# Substitutions in a minibinder against an Hpt domain protein

The target was an Hpt domain-containing protein from Lutimaribacter, possibly just one domain of it. Nothing here was made or tested in a laboratory; all structures and binding effects are predictions.

Target sequence: MKTAEARDTSGQLEQAIEGLRQKFLRELDERIFAFEDAMAQIRNGSNTQHALRHIHAMAHKQAGIAPSLGFAQIGEISRDLEGKIEKTLSDPDCAEKHQAWHKSLELLLDEMEQQLPDLA

Starting design: MKELTSEEQQELFRDFLALLIQLSQAIQKEDKPEKKEEKLKKKAGELLIRLEEYYDDDELDDLEYALGDISERLGDIFKKIKEEAKKEK

This is the structural model for those sequences.
């Protein structure tokens, strides 16, 4: 009756949330690789501004989506990284700021890797 | 208006999904759910406006695509709600 319909909706909600979480986890390896690839481009001096903007876009998206799915630490660190990239992009002298965002990205990658089931 | 905590963001998104699920159920039944369906559409649209304060279009597209992979019907409903919100703008 009405109680059964409410329980059915609640069950479907939990399945949808769990499905979204599992999809987020399955894509984590690809996002880690994308972050590392962008870092390598900056290290090599190839398309540095484009790679910084790519890191910013990925961090921004993760900061928005991850908390909604229950990945609060990933979300928080992503927001911190986002802010540091913004400062780097707005400052013509980037030496000290390069180290600041790089350290934040390493922290983010460590947290993302901790969510992976195959990592020790 | 204060920024949402991670827990509040999760709750807002869960509330939105619950409305999409209820709307899917109402559409499938169709005996006489027109009032219920219209009420659910309004609430989903209102929650979407709140979601848009914290998610940009790319994030909402990513969430829609992810939901569609899990349930094509729910993804289609999410898309329709986004289209109706666009008309209001």
């Amino acid at each position: 009756m009405k109680t059964a319909e409410a329980r059915d909706t609640s069950g479907q909600l939990e399945q949808a949330i769990e499905g979204l979480r599992q999809k987020f986890l399955r894509e984590l390896d690809e996002r880690i690789f994308a972050f590392e690839d962008a870092m390598a481009q900056i290290r090599n001096g190839s398309n540095t501004q484009h790679a910084l903007r790519h890191i910013h876009a990925m961090a921004h998206k993760q900061a928005g989506i991850a908390p909604s799915l229950g990945f609060a630490q990933i979300g928080e660190i992503s927001r911190d990284l986002e802010g540091k990239i913004e400062k780097t992009l707005s400052d013509p002298d980037c030496a000290e700021k390069h180290q600041a965002w790089h350290k934040s990205l390493e922290l983010l990658l460590d947290e993302m890797e901790q969510q992976l089931p195959d990592l020790a | 208006m204060k920024e949402l905590t991670s827990e509040e963001q999760q709750e807002l998104f869960r509330d939105f999904l619950a409305l999409l699920i209820q709307l899917s159920q109402a559409i499938q039944k169709e005996d006489k759910p027109e009032k219920k369906e219209e009420k659910l559409k309004k609430k989903a649209g209102e929650l979407l406006i709140r979601l848009e304060e914290y998610y940009d279009d790319d994030e909402l597209d990513d969430l829609e695509y992810a939901l569609g992979d899990i349930s094509e019907r729910l993804g289609d409903i999410f898309k329709k709600i986004k289209e109706e919100a666009k008309k209001e703008k």

The 89-residue binder sat against the target mainly through its first and third helices. In helix 1, Phe13, Leu17 and Ile21 covered a largely hydrophobic strip including target Leu13, Ile17 and Leu20. In helix 3, Leu63 and Ile70 met target Ile65 and Leu20, while Asp62 and Asp69 formed salt bridges with target Lys61 and Lys23. Each round altered the binder's working design, the best so far, and was judged against it.

## Round 1

Alanine 18 to serine and alanine 66 to tyrosine together made predicted binding stronger. In helix 1, Ser18 only grazed target Thr9 and Leu13, as alanine had. In helix 3, Ala66 had reached only target Lys23, whereas Tyr66 also lay against target Leu20, Phe24, Ile65 and Leu69 and hydrogen-bonded to target Glu27. A ring with a polar tip suits such a hydrophobic hollow with a charged rim, so tyrosine probably drove the gain, though it was not tried alone. Both substitutions entered the working design.

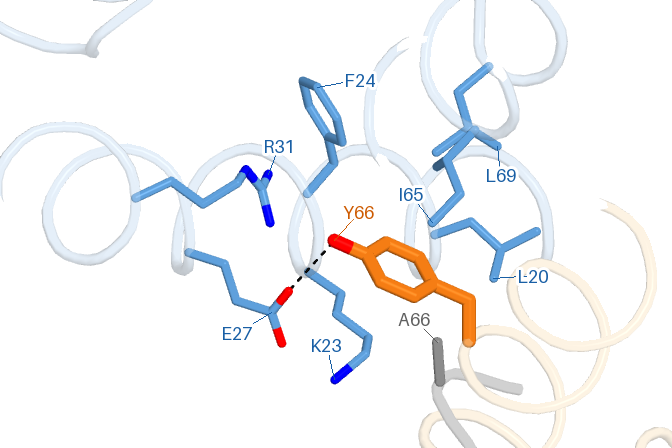
Alanine 66 to tyrosine near target Leu20, Lys23, Phe24, Glu27 and Ile65, with the old side chain gray, the new one orange and target residues blue. These views use one predicted model apiece and draw its polar contacts as dashes; the text counts only contacts that most of the models share.

## Round 2

With serine 6 to aspartate, glutamine 25 to leucine and leucine 67 to tyrosine, computed binding went down sharply. No reliable pose emerged. Ser6 had touched target Ala72, Gln25 had hydrogen-bonded to target Asp8 and Thr9, and Leu67 had rested on target Leu20. Lost hydrogen bonding or crowding by the tyrosine could have contributed. The set was dropped.

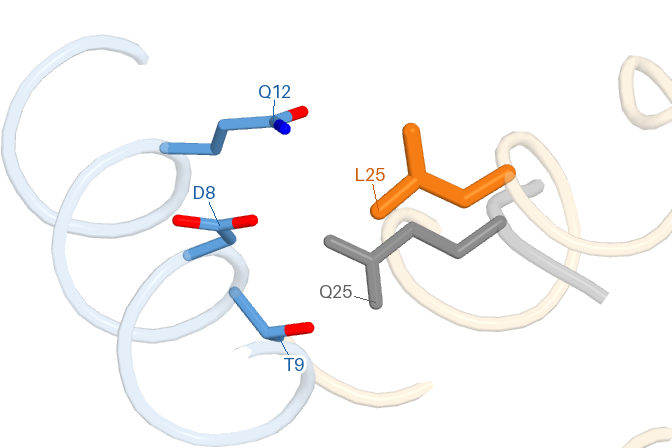
Glutamine 25 to leucine, with target Asp8, Thr9 and Gln12.

## Round 3

Aspartate 69 to leucine was predicted to be strongly deleterious. The variant could not be placed on the target with confidence and was discarded. Leucine is similar in shape to aspartate but cannot form its salt bridge with target Lys23, suggesting that this charge pair helped anchor helix 3.

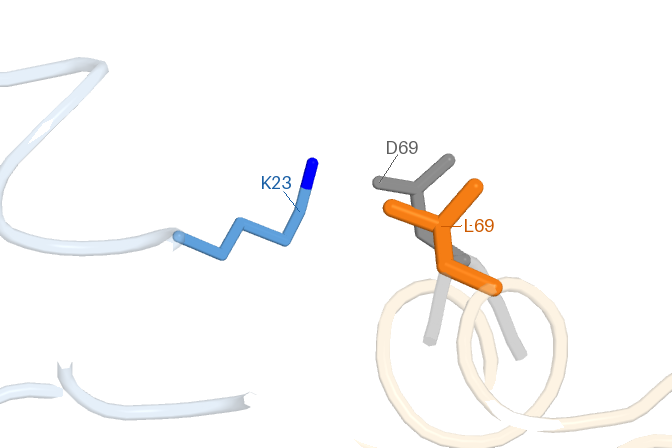
Aspartate 69 to leucine beside target Lys23, with the variant laid onto the earlier pose.

## Round 4

The predicted effect of arginine 14 to leucine, aspartate 62 to glycine and isoleucine 70 to phenylalanine was negative. Leu14 still touched target Ile17 but lost the salt bridge to target Glu14. Gly62 gave up the bridge to target Lys61, and glycine also tends to destabilize helices. Phe70 retained isoleucine's contacts except that with target Lys23. The missing charge pairs were a plausible cause, and none of the substitutions was kept.

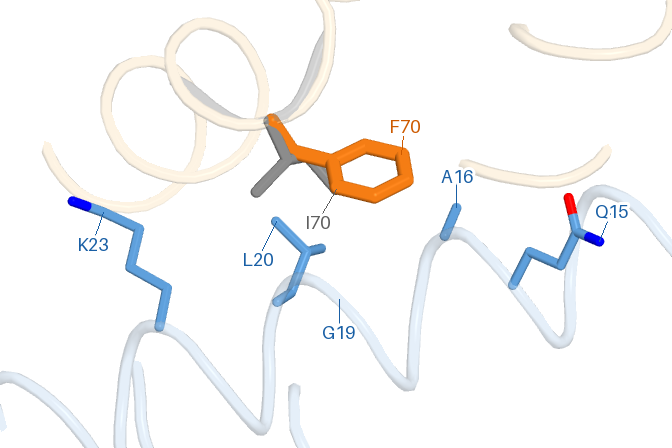
Isoleucine 70 to phenylalanine, with target Ala16, Gly19, Leu20 and Lys23.

## Round 5

Predicted binding was much weaker after leucine 17 to alanine and tyrosine 55 to phenylalanine. The modelled pose became unreliable. Alanine would leave a gap where Leu17 had met target Leu13 and Ile17, and phenylalanine lacks the hydroxyl that linked loop residue Tyr55 to target Ser68. This round could not separate the two, and both were rejected.

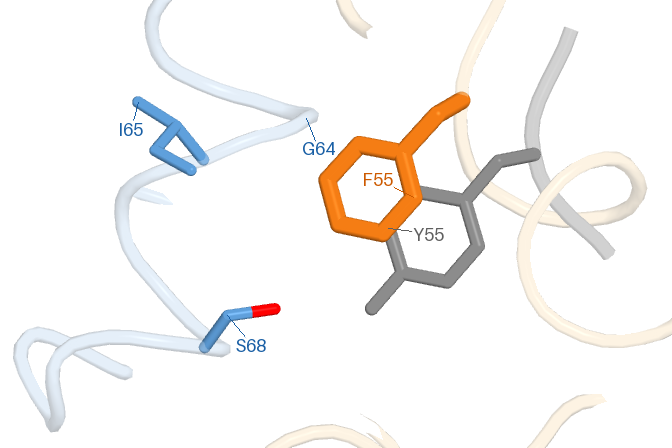
Tyrosine 55 to phenylalanine, with target Gly64, Ile65 and Ser68.

## Round 6

Leucine 17 to phenylalanine, lysine 36 to proline and isoleucine 70 to valine sent computed binding steeply down. Without a trustworthy pose, the cause remained uncertain. Phenylalanine might have crowded target Leu13 and Ile17, and valine might have underfilled the space by target Ala16 and Leu20. Lys36 had scarcely reached target Glu5, but proline could have disrupted helix 2. The working design stood.

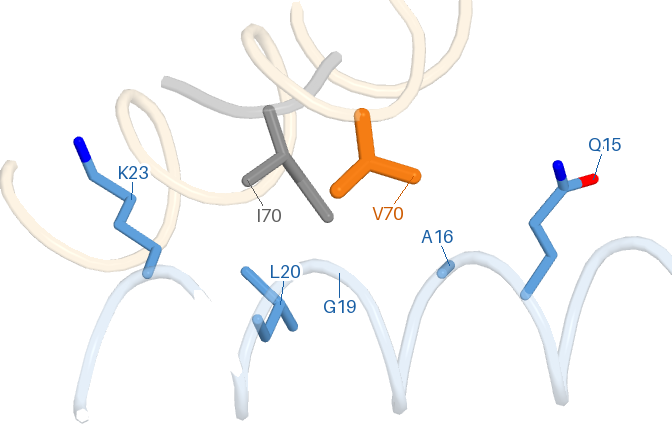
Isoleucine 70 to valine, with target Ala16, Gly19, Leu20 and Lys23.

## Round 7

Glutamate 59 to glutamine was predicted to be beneficial. This helix 3 residue stayed against target His60 and Gly64 but traded a salt bridge with target Arg79 for a hydrogen bond to the backbone of target His60. An amide can donate hydrogen bonds, unlike a carboxylate, and is cheaper to shield from water, which may explain the gain. Gln59 was carried forward.

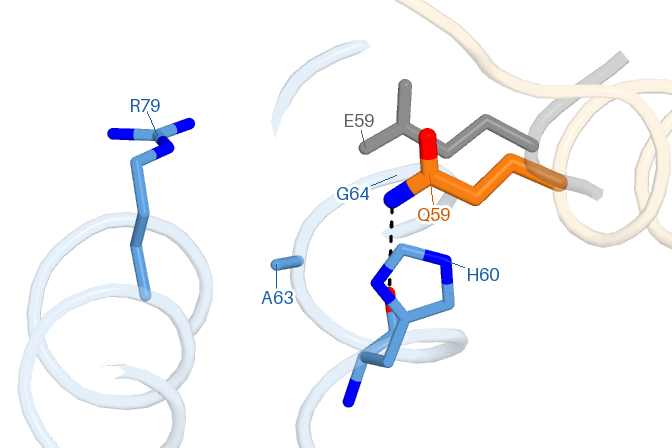
Glutamate 59 to glutamine, with target His60, Gly64 and Arg79.

## Round 8

Leucine 17 to glutamate had a large negative predicted effect. No dependable pose remained, probably because a charge had been placed against the hydrophobic side chains of target Leu13 and Ile17. Leucine was retained.

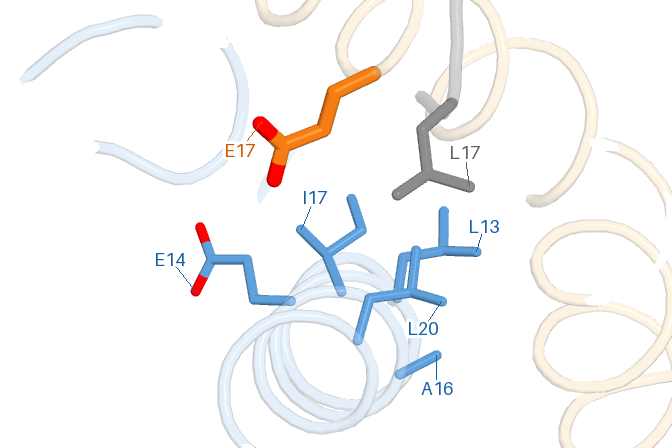
Leucine 17 to glutamate, with target Leu13, Glu14, Ile17 and Leu20.

## Round 9

After glutamine 10 to glutamate, serine 18 to tyrosine and tyrosine 55 to leucine, computed binding went up. Glu10, in helix 1, kept its contact with target Gly70, reached target Ser68 and formed a salt bridge with target Arg21. Tyr18 settled onto target Thr9 and Leu13, which serine had only brushed. Leu55 stayed against target Gly64 without the hydrogen bond to target Ser68, so that bond appeared dispensable, pointing to Ala17 as the likelier problem in round 5. Credit could not be divided, and all three joined the working design.

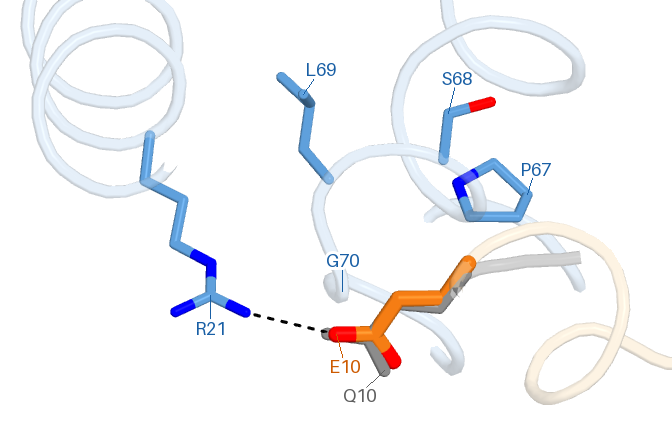
Glutamine 10 to glutamate, with target Arg21, Ser68 and Gly70.

## Round 10

Glutamine 9 to threonine, isoleucine 21 to valine and lysine 29 to arginine left predicted binding far weaker. The binder adopted a different pose. Thr9 met target Gly64 instead of Pro67, Val21 kept target Leu13 but lost Thr9 and Gln12, and Arg29, in a loop, did not maintain the salt bridge to target Glu5. The shorter helix 1 side chains may have loosened the fit. None was adopted.

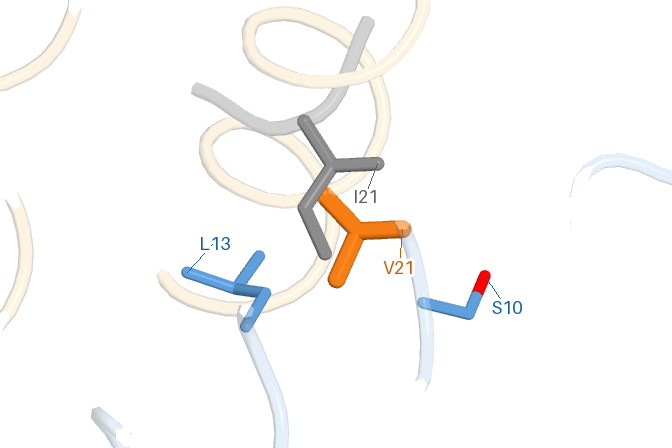
Isoleucine 21 to valine near target Ser10 and Leu13, with the old binder laid onto the new pose.

## Round 11

Glutamine 25 to asparagine with aspartate 69 to glutamate was predicted to be deleterious. Asn25 preserved the hydrogen bond to target Thr9, but Glu69 hardly reached target Lys23 and formed no salt bridge. Charge alone therefore seemed insufficient at position 69, where side-chain length might also matter. The pair was set aside.

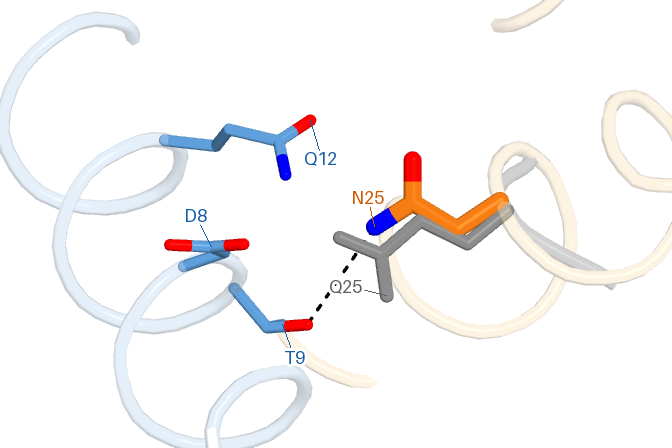
Glutamine 25 to asparagine, with target Asp8, Thr9 and Gln12.

## Round 12

Lysine 82 to arginine was predicted to be about neutral. Neither side chain at this helix 4 position made lasting contact with the target, and lysine stayed.

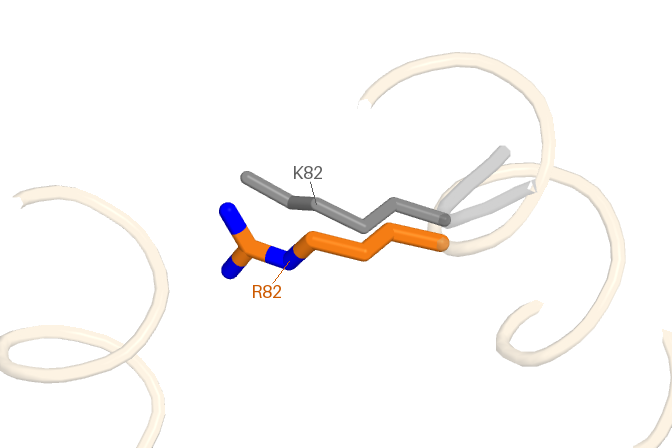
Lysine 82 to arginine, with no target residue close enough to draw.

## Round 13

Glutamine 25 to asparagine, now alone, left computed binding essentially unchanged. This time the shorter amide lost the hydrogen bond to target Thr9 and only skimmed target Thr9 and Gln12. That bond evidently mattered little, which implicated Glu69 in round 11. Glutamine remained.

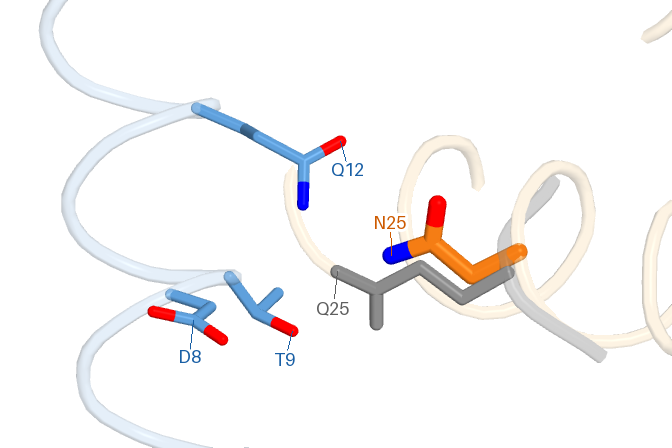
Glutamine 25 to asparagine as a single substitution, with target Asp8, Thr9 and Gln12.

## Round 14

Computed binding went down with glutamate 10 to glutamine, isoleucine 21 to threonine and lysine 29 to glutamate. Gln10 lost the salt bridge to target Arg21, Thr21 lost contact with target Thr9, and Glu29 no longer paired with target Glu5. Binder Phe13 and Leu17 also slipped off target Ile17, suggesting a looser helix 1 overall. The substitutions were rejected.

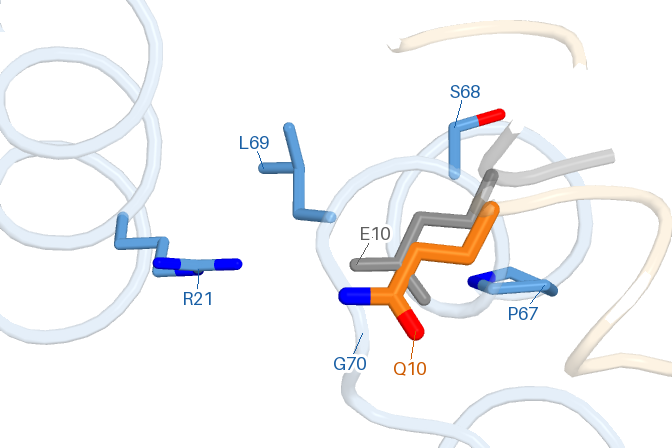
Glutamate 10 to glutamine, with target Arg21, Ser68 and Gly70.

## Round 15

For serine 6 to threonine, tyrosine 66 to glutamate and aspartate 69 to phenylalanine, the predicted effect was strongly negative. Thr6 gained contact with target Pro67 and a hydrogen bond to target Glu76. However, Glu66 vacated the hydrophobic hollow and brought a like charge near target Glu27, while Phe69 lost the bridge to target Lys23. These helix 3 losses probably outweighed any gain, and the working design was unchanged.

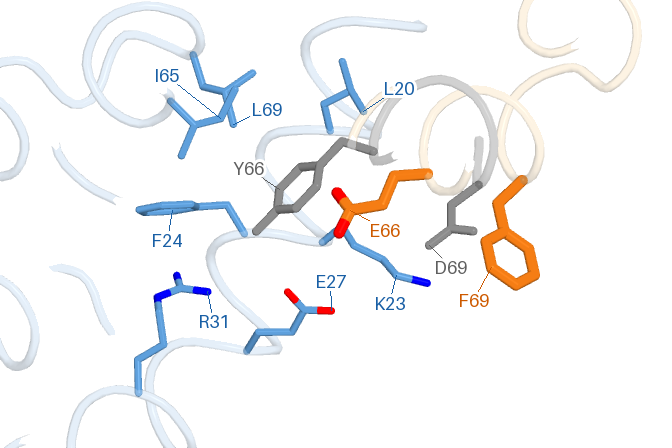
Tyrosine 66 to glutamate and aspartate 69 to phenylalanine, with target Leu20, Lys23, Phe24 and Glu27.

## Round 16

Tyrosine 18 to glutamate plus glutamine 25 to asparagine made predicted binding much weaker. The pose shifted, Glu18 let go of target Thr9 and Leu13, and Asn25 lost its hydrogen bond to target Thr9. Since Asn25 alone had been neutral, Glu18 was the likely cause. Alanine and serine had been tolerated here earlier, so the charge probably hurt beyond the loss of the ring. Neither substitution was kept.

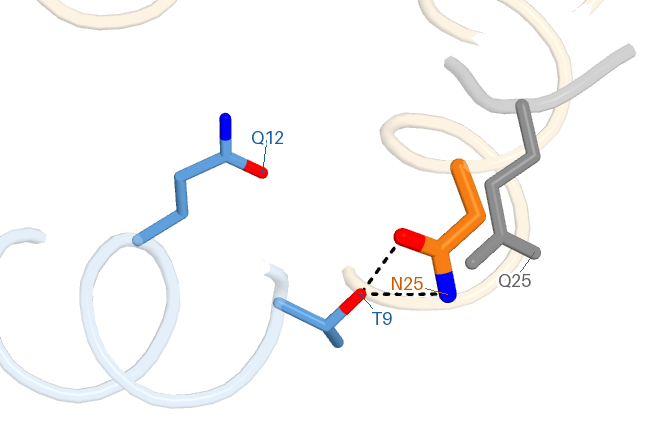
Glutamine 25 to asparagine near target Thr9 and Gln12, with the old binder laid onto the new pose.

## Round 17

Lysine 29 to tyrosine made little difference to predicted binding. Tyr29 had no steady target contact, so the lost salt bridge to target Glu5 seemed expendable and an unlikely main cause of the declines in rounds 10 and 14. Lysine was retained.

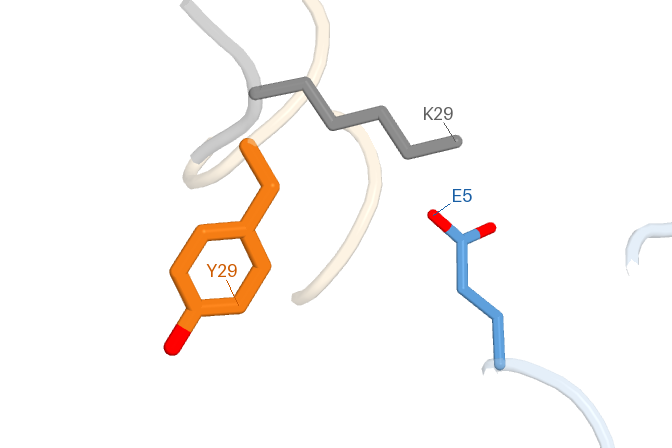
Lysine 29 to tyrosine, with target Glu5.

## The final design

The best design came from round 9 and differed from the start by Glu10, Tyr18, Leu55, Gln59 and Tyr66. Its predicted binding was far stronger, and its interface was modelled with confidence.

Final sequence: MKELTSEEQEELFRDFLYLLIQLSQAIQKEDKPEKKEEKLKKKAGELLIRLEEYLDDDQLDDLEYYLGDISERLGDIFKKIKEEAKKEK

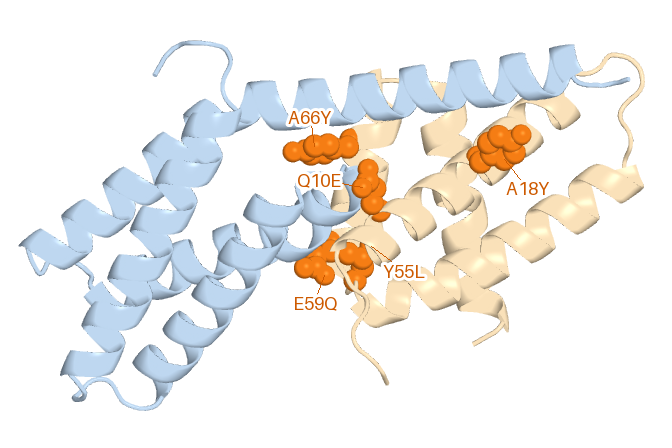
The final complex, with the target pale blue, the binder pale orange and side chains that differ from the start as orange spheres.

## What this target wants

The predictions favor hydrophobic side chains along binder helix 1, with Phe13, Leu17, Tyr18 and Ile21 covering the strip formed by target Leu13, Ile17 and Leu20. In helix 3, they favor Tyr66 in the hollow beside target Phe24, flanked by Leu63, Leu67 and Ile70. Except for Leu17, support for these choices came from contacts or combined substitutions.

Among polar binder residues, the clearest preferences were aspartate at 69 for target Lys23 and a neutral amide at 59 for target His60. Glu10, Arg14 and Asp62, paired with target Arg21, Glu14 and Lys61, also appeared worth keeping. Positions 25, 29 and 82 tolerated the single substitutions tried.

The predictions argue against negative charge at binder positions 17, 18 and 66, against replacing Asp69 even with glutamate, and, more tentatively, against shrinking Leu17 or Ile21.